Engineer: The target is a CesD/SycD/LcrH family type III secretion system chaperone from Pandoraea. Its site is a largely helical surface with an adjoining loop, and the design is a 63-residue minibinder.

Target sequence: MMAAMSLDTAPPAPGADEAPAILSRFFESGGALRMLADLDEADLARVRAHACHRFAQGQIAAAQRVYFVLATLDQWSFDDWFGLGLCYQRLGQHEQALPCFAKAGLIHASDPRPPYLAGMSYEHAGNREFASKSYDATLRICAQQPQHDKLARSARARRDALNAPSDNTST

Starting binder: MPSSLFIDALKSGKLLNKKEFAEVLKNDFGIPYSIFEGDDDIFDLLFKSFNRRIYDYKKKYLK

Predicted complex (target, then binder):
């Protein structure tokens, strides 16, 4: 996370016309929206737990809206981008899921789950080339992490199925 | 030139009512009120948290 000047630590506004520049510098420095509000990690954790609960109850559209708020409040939150992507994927909205998994993967590049799930969304969208590339990325990450052996087997199986000679008479 | 309803509120020290806060979320942060359908508690948390920041900013930096 990049260092950011918060409103609580900022000097008094130098003049009326400089406040927009201060806010712009805050976001350009990687500041997150939640820092502009009186929200702490416990607040965000409670909201995230609520999103998880809605997801577990099958209320996927409701969960998606909560994860959207969370990811907007903190663009650096792996869990919230990952959860938002899962919601979009469950709703069949693969075009919206893919950017979420890309964001999550950039935040935690050593987590093999975002490229695996991206591969599944590409597959459902009919993009076999990018699906295969996504599963390859999953396997490269898993190769040095034995705790991911189960995911690696699944990614390999999916990639191999995409690369098998196909009878393209499918409808 | 970007305008910010939240920054205007900070400069004035005037706390927002819920309608004004919903406008801040939409205008400044791209969060339409419909996102909070069925989750009024989440909207209320944000409402209180942003107003607390406005109040604290006024107390610390304004007259």
């Amino acid at each position: 996370m990049m260092a950011a000047m918060s409103l609580d630590t900022a000097p008094p506004a130098p003049g009326a016309d400089e406040a927009p520049a201060i806010l712009s510098r805050f976001f350009e420095s990687g500041g997150a929206l939640r820092m502009l509000a009186d929200l702490d990690e416990a607040d965000l954790a409670r909201v995230r737990a609520h999103a998880c609960h809605r997801f577990a109850q099958g209320q996927i559209a409701a969960a998606q809206r909560v994860y959207f708020v969370l990811a907007t409040l903190d663009q650096w939150s792996f869990d919230d981008w990952f959860g938002l992507g899962l919601c979009y994927q469950r709703l069949g909205q693969h075009e919206q899921a893919l950017p979420c998994f890309a964001k999550a993967g950039l935040i935690h590049a050593s987590d093999p789950r975002p490229p695996y799930l991206a591969g599944m969304s590409y597959e459902h969208a009919g993009n076999r080339e990018f699906a295969s590339k996504s599963y390859d990325a999953t396997l490269r990450i898993c190769a040095q992490q034995p705790q991911h052996d189960k995911l690696a087997r699944s990614a390999r199986a999916r990639r191999d199925a995409l690369n098998a000679p196909s009878d393209n008479t499918s409808t | 030139m970007p305008s910010s309803l939240f920054i205007d509120a900070l400069k004035s020290g005037k706390l927002l009512n819920k309608k004004e806060f919903a406008e801040v979320l939409k205008n400044d942060f791209g969060i339409p009120y419909s996102i909070f359908e069925g989750d009024d508690d989440i909207f209320d948390l944000l409402f209180k948290s942003f107003n607390r920041r406005i109040y604290d900013y006024k107390k610390k930096y304004l007259k």

Analyst: All structures and outcomes here are computed predictions, unconfirmed by experiment.

Engineer: Each mutant is made from the working design, the best so far, and compared with it. What about R53K? Binder R53 rests against target A37 and hydrogen-bonds to its backbone.

Analyst: It is predicted to diminish binding sharply, and the binder has no reliable placement. Lysine keeps the charge, so arginine's reach and hydrogen-bonding geometry probably matter here.

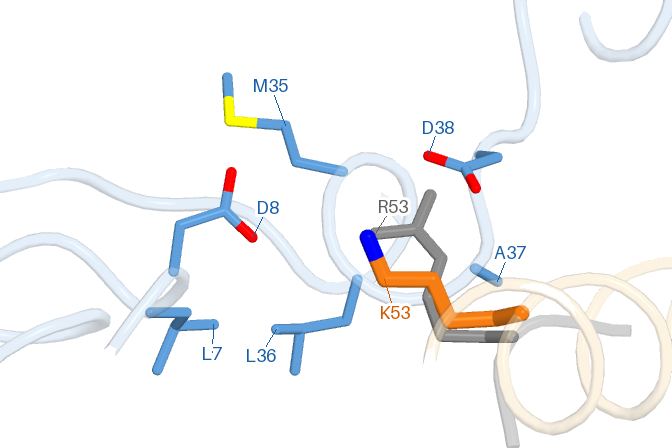
R53K near target L36, A37 and D38, with the old side chain gray, the new one orange and target residues blue. In every panel, a dashed line is a polar contact in that particular model; the discussion ignores those that don't recur across predictions.

Engineer: In the binder's third helix, I42 sits against target V47 and V66. How does I42Y fare?

Analyst: This mutant is predicted to diminish binding greatly. Its position is too uncertain for contacts to be read. A long ring with a polar tip may not fit where isoleucine nestles between the valines.

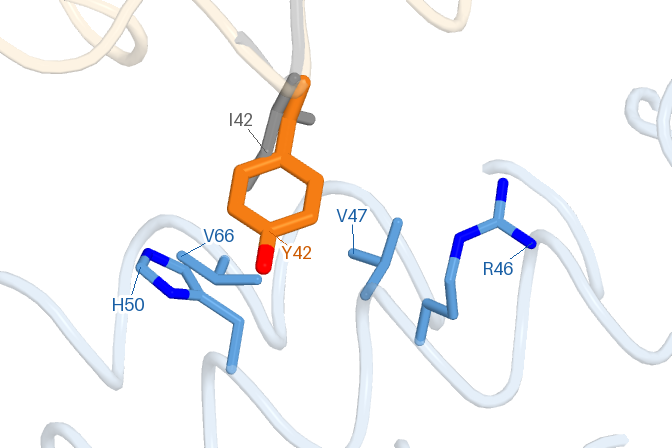
I42Y with target R46, V47, H50 and V66.

Engineer: And S12K? Binder S12, in the first helix, has no consistent contact with the target.

Analyst: That edit is predicted to boost binding, and it enters the working design. The lysine has no lasting target partner either, so the contacts don't explain the gain.

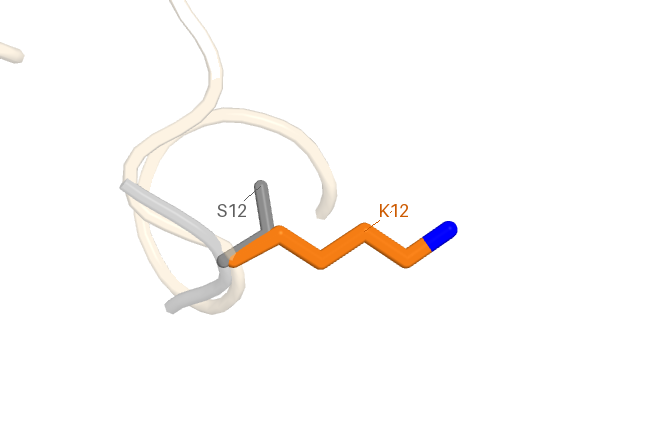
S12K, with no target residue near enough to be drawn.

Engineer: L46Q changes a third-helix leucine that lies against target L39 and L73. What happens?

Analyst: Glutamine is predicted to diminish binding severely, leaving no trustworthy arrangement of the complex. The likely cost is burying an amide among leucine side chains that cannot hydrogen-bond to it.

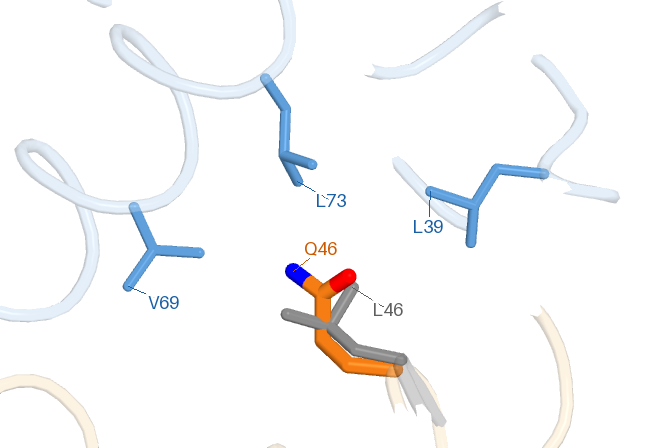
L46Q among target L39, V69 and L73.

Engineer: Binder D39, in a loop, hydrogen-bonds to target H50 and forms a salt bridge with R54. What does D39H do?

Analyst: It is predicted to diminish binding by a wide margin, and the new contacts are unresolved. Histidine lacks the negative charge, which presumably anchors this loop to the target's arginine.

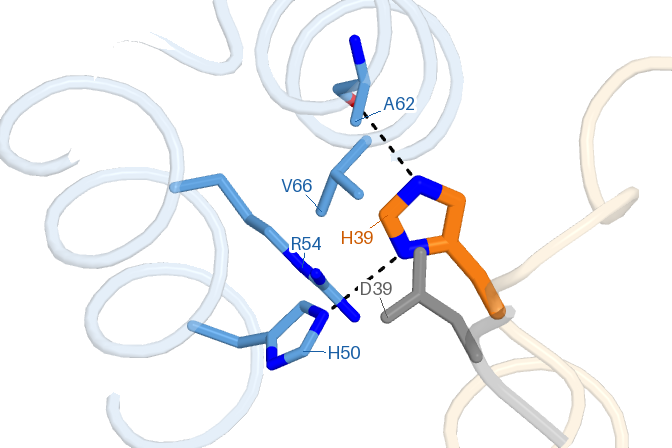
D39H beside target H50 and R54.

Engineer: Take F29I+Y57H. Binder F29, in the second helix, meets target L33, while Y57, in the third, only grazes target P12, A13 and P14.

Analyst: The pair is predicted to diminish binding strongly, with no dependable fit to the target. Losing the phenylalanine ring is a plausible cause, given its firmer contact, but the edits can't be separated.

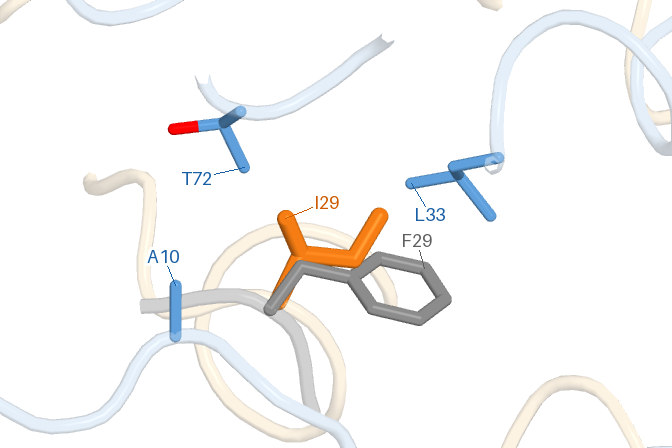
F29I with target A10, L33 and T72.

Engineer: What of L46T+R52K? Binder L46 contacts target L39 and L73, and R52, further along the helix, leans on target D38 and forms a salt bridge with it.

Analyst: This combination is predicted to diminish binding heavily, and where the binder sits is unclear. Threonine, like glutamine, adds polarity at position 46, which suggests a need for a hydrophobic side chain. R52K may contribute too.

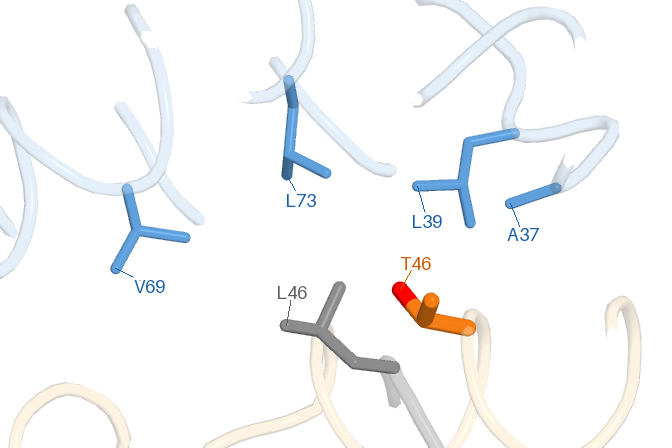
L46T near target A37, L39, V69 and L73.

Engineer: Binder F50, in the third helix, fits against target L33, L36 and A37. How about F50V?

Analyst: Valine is predicted to diminish binding markedly. It touches target L36 and L39 as the binder shifts. Binder I31 gains target V69, among other new contacts, but binder I7, I42 and L45 lose target L23, V66 and L39, respectively. The ring's bulk seems to keep the wider interface aligned.

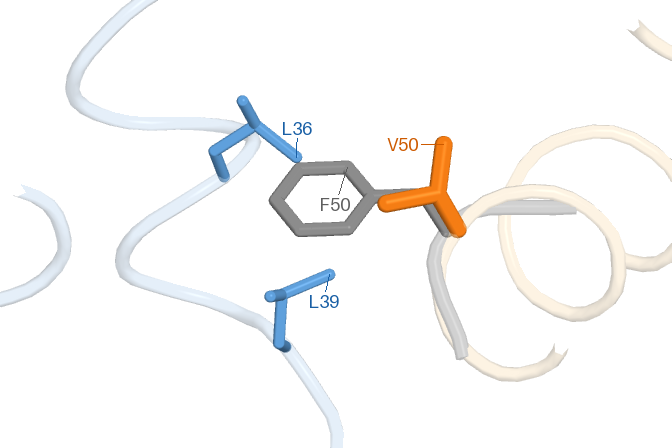
F50V with target L36 and L39.

Engineer: Consider F36N+S49R. Binder loop residue F36 covers target V69. In the third helix, S49 tucks against target D38 and L39, hydrogen-bonding to the D38 backbone through both its own backbone and its side chain.

Analyst: The mutant is predicted to diminish binding drastically, and no credible docking emerges. Asparagine gives up hydrophobic surface, while arginine may crowd a close approach between backbones. Either could be responsible.

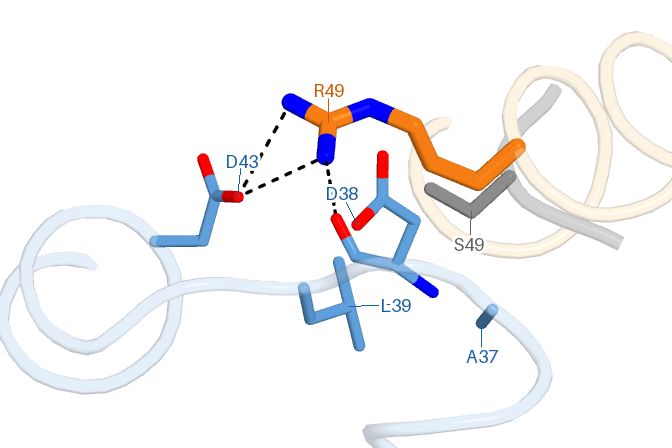
S49R beside target A37, D38, L39 and D43.

Engineer: And M1I+F29M? The binder's M1 just brushes target P20 and S24, and its F29 lies against target L33.

Analyst: Together they are predicted to diminish binding greatly, leaving the binder's position in doubt. Both mutants lacking the ring at 29 fare poorly, hinting that hydrophobicity alone is insufficient there, though neither isolates that edit.

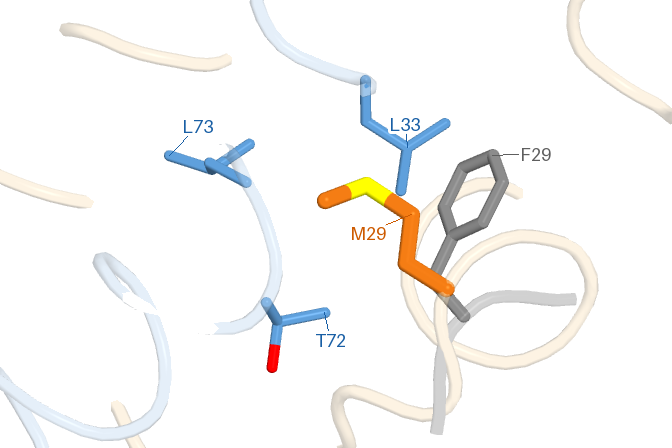
F29M with target L33, T72 and L73.

Engineer: I31V removes one carbon from a binder loop residue that touches target T72. What follows?

Analyst: It is predicted to diminish binding steeply, and the binder can't be placed with confidence. Isoleucine's extra reach may be needed, although that contact hardly explains so large an effect.

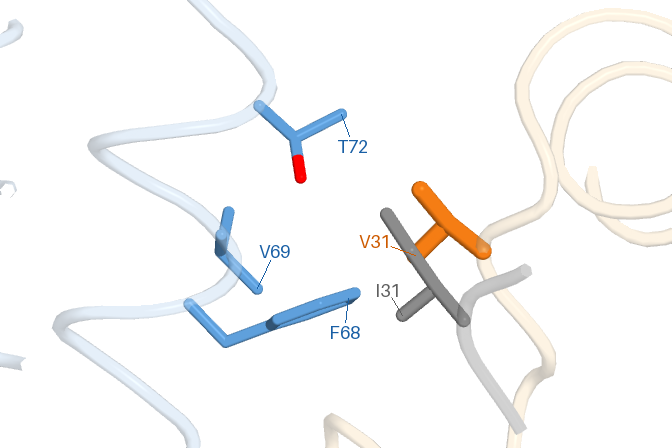
I31V near target F68, V69 and T72.

Engineer: How does F6H+R53Q compare? Binder F6, in the first helix, rests on target L36. Binder R53 lies along target L36 and A37 and hydrogen-bonds to the A37 backbone.

Analyst: This pair is predicted to diminish binding. H6 keeps no stable target contact, and Q53 touches target A37 and L39 without the hydrogen bond. The binder moves, bringing its F29 onto target T72 and L73 while its I7 leaves L23. Both edits plausibly loosen the hold around target L36 and A37.

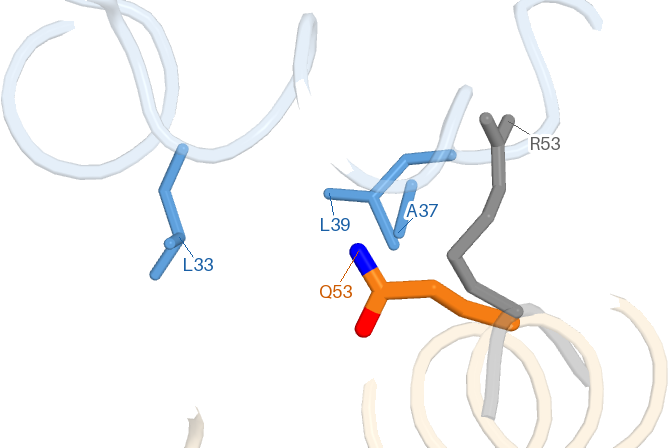
R53Q with target L33, A37 and L39.

Engineer: What about F6Y+D41W? Binder F6 has that contact with target L36, while D41, in the third helix, has no regular target partner.

Analyst: The mutant is predicted to boost binding and becomes the working design, retaining S12K. Y6 stays against target L36 and adds a hydrogen bond to its backbone. W41 spreads across target R46, V47 and H50, and binder D39 now also presses against H50. The hydroxyl bond and the broad tryptophan surface may both help, but their shares are unknown.

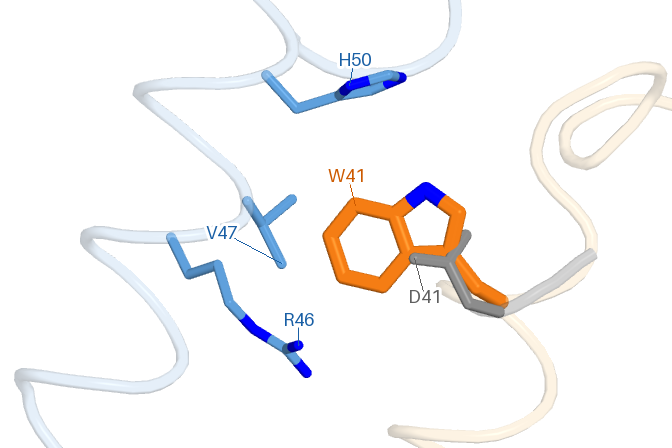
D41W with target R46, V47 and H50.

Engineer: F36L+L45F exchanges residue types between binder F36, which meets target V69, and the third helix's L45, which meets target L39 and D43. What is the effect?

Analyst: The exchange is predicted to diminish binding. Binder L36 only skims target V69, while F45 keeps the old partners and adds V47. Despite gains elsewhere, binder E37 loses its backbone hydrogen bond to target R65, and binder L46 loses target L39. Leucine may underfill one spot, or phenylalanine may displace its neighbors at the other.

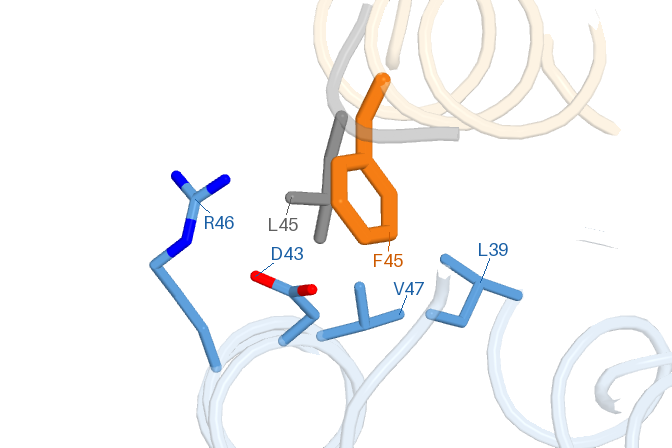
L45F near target L39, D43, R46 and V47.

Engineer: And K11E+F50R? Binder K11, in the first helix, has no persistent target contact in the working design, and F50 sits against target L33, L36 and A37.

Analyst: That is predicted to diminish binding severely. E11 remains free of the target, and R50 only grazes target L36 and A37. The binder shifts, its F21 and L25 reaching target A37 and L33, while its R53 loses the hydrogen bond to A37. A charged group probably suits this hydrophobic patch poorly, consistent with the need for a ring suggested by F50V, though K11E could add to the loss.

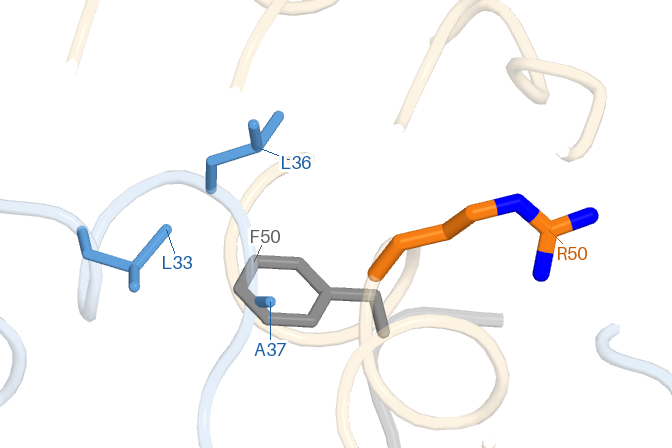
F50R beside target L33, L36 and A37.

Engineer: P2, in the binder's opening loop, lightly touches target D17 and P20. What does P2I do?

Analyst: It is predicted to leave binding essentially unchanged, so the working design keeps proline. Isoleucine makes only glancing contact with target P20, suggesting that this position contributes little.

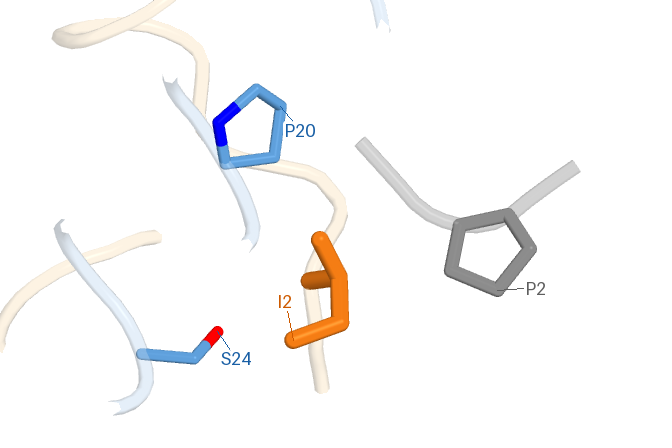
P2I with target P20 and S24.

Engineer: Binder F29 now contacts target F27, L33 and L36. How does F29Y fare?

Analyst: Adding the hydroxyl is predicted to diminish binding. Y29 retains only target L33, although binder P2 picks up target F27. A polar tip probably sits badly in this hydrophobic cluster. With the isoleucine and methionine mutants, that points toward a plain aromatic ring.

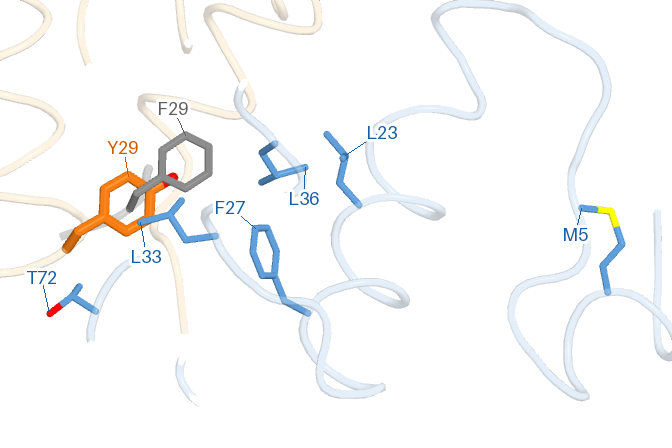
F29Y among target L23, F27, L33, L36 and T72.

Engineer: Which design comes out best overall?

Analyst: The one carrying F6Y+S12K+D41W. That set is predicted to boost binding greatly over the start, with a confidently modelled interface.

Final binder: MPSSLYIDALKKGKLLNKKEFAEVLKNDFGIPYSIFEGDDWIFDLLFKSFNRRIYDYKKKYLK

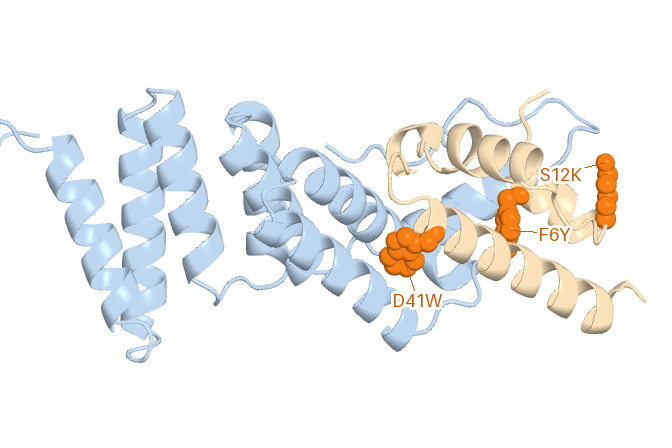
The whole final complex, with the target pale blue, the binder pale orange and the side chains changed by F6Y+S12K+D41W as orange spheres.

Engineer: So what does this target want from a binder?

Analyst: The predictions favor closely fitted hydrophobic side chains: binder F29 and F50 around target L33 and L36, I42 between target V47 and V66, L46 against target L39 and L73, and I31 on target T72. Binder F36 and L45 also look worth keeping, though they change only in paired edits.

Around that core, they favor specific polar groups: aspartate at binder position 39 for target H50 and R54, arginine at 53 for the target's A37 backbone, and probably a small serine at 49 beside target D38. Tyrosine at 6 and tryptophan at 41 are favored as a pair that extends the interface, and lysine at 12 for no evident structural reason.

They disfavor polarity or charge in the hydrophobic core, smaller side chains at binder positions 31 and 50, a bulky ring at 42, and loss of the acid at 39. Even conservative edits deserve caution at this interface, since R53K, I31V and F29Y are each predicted to diminish binding.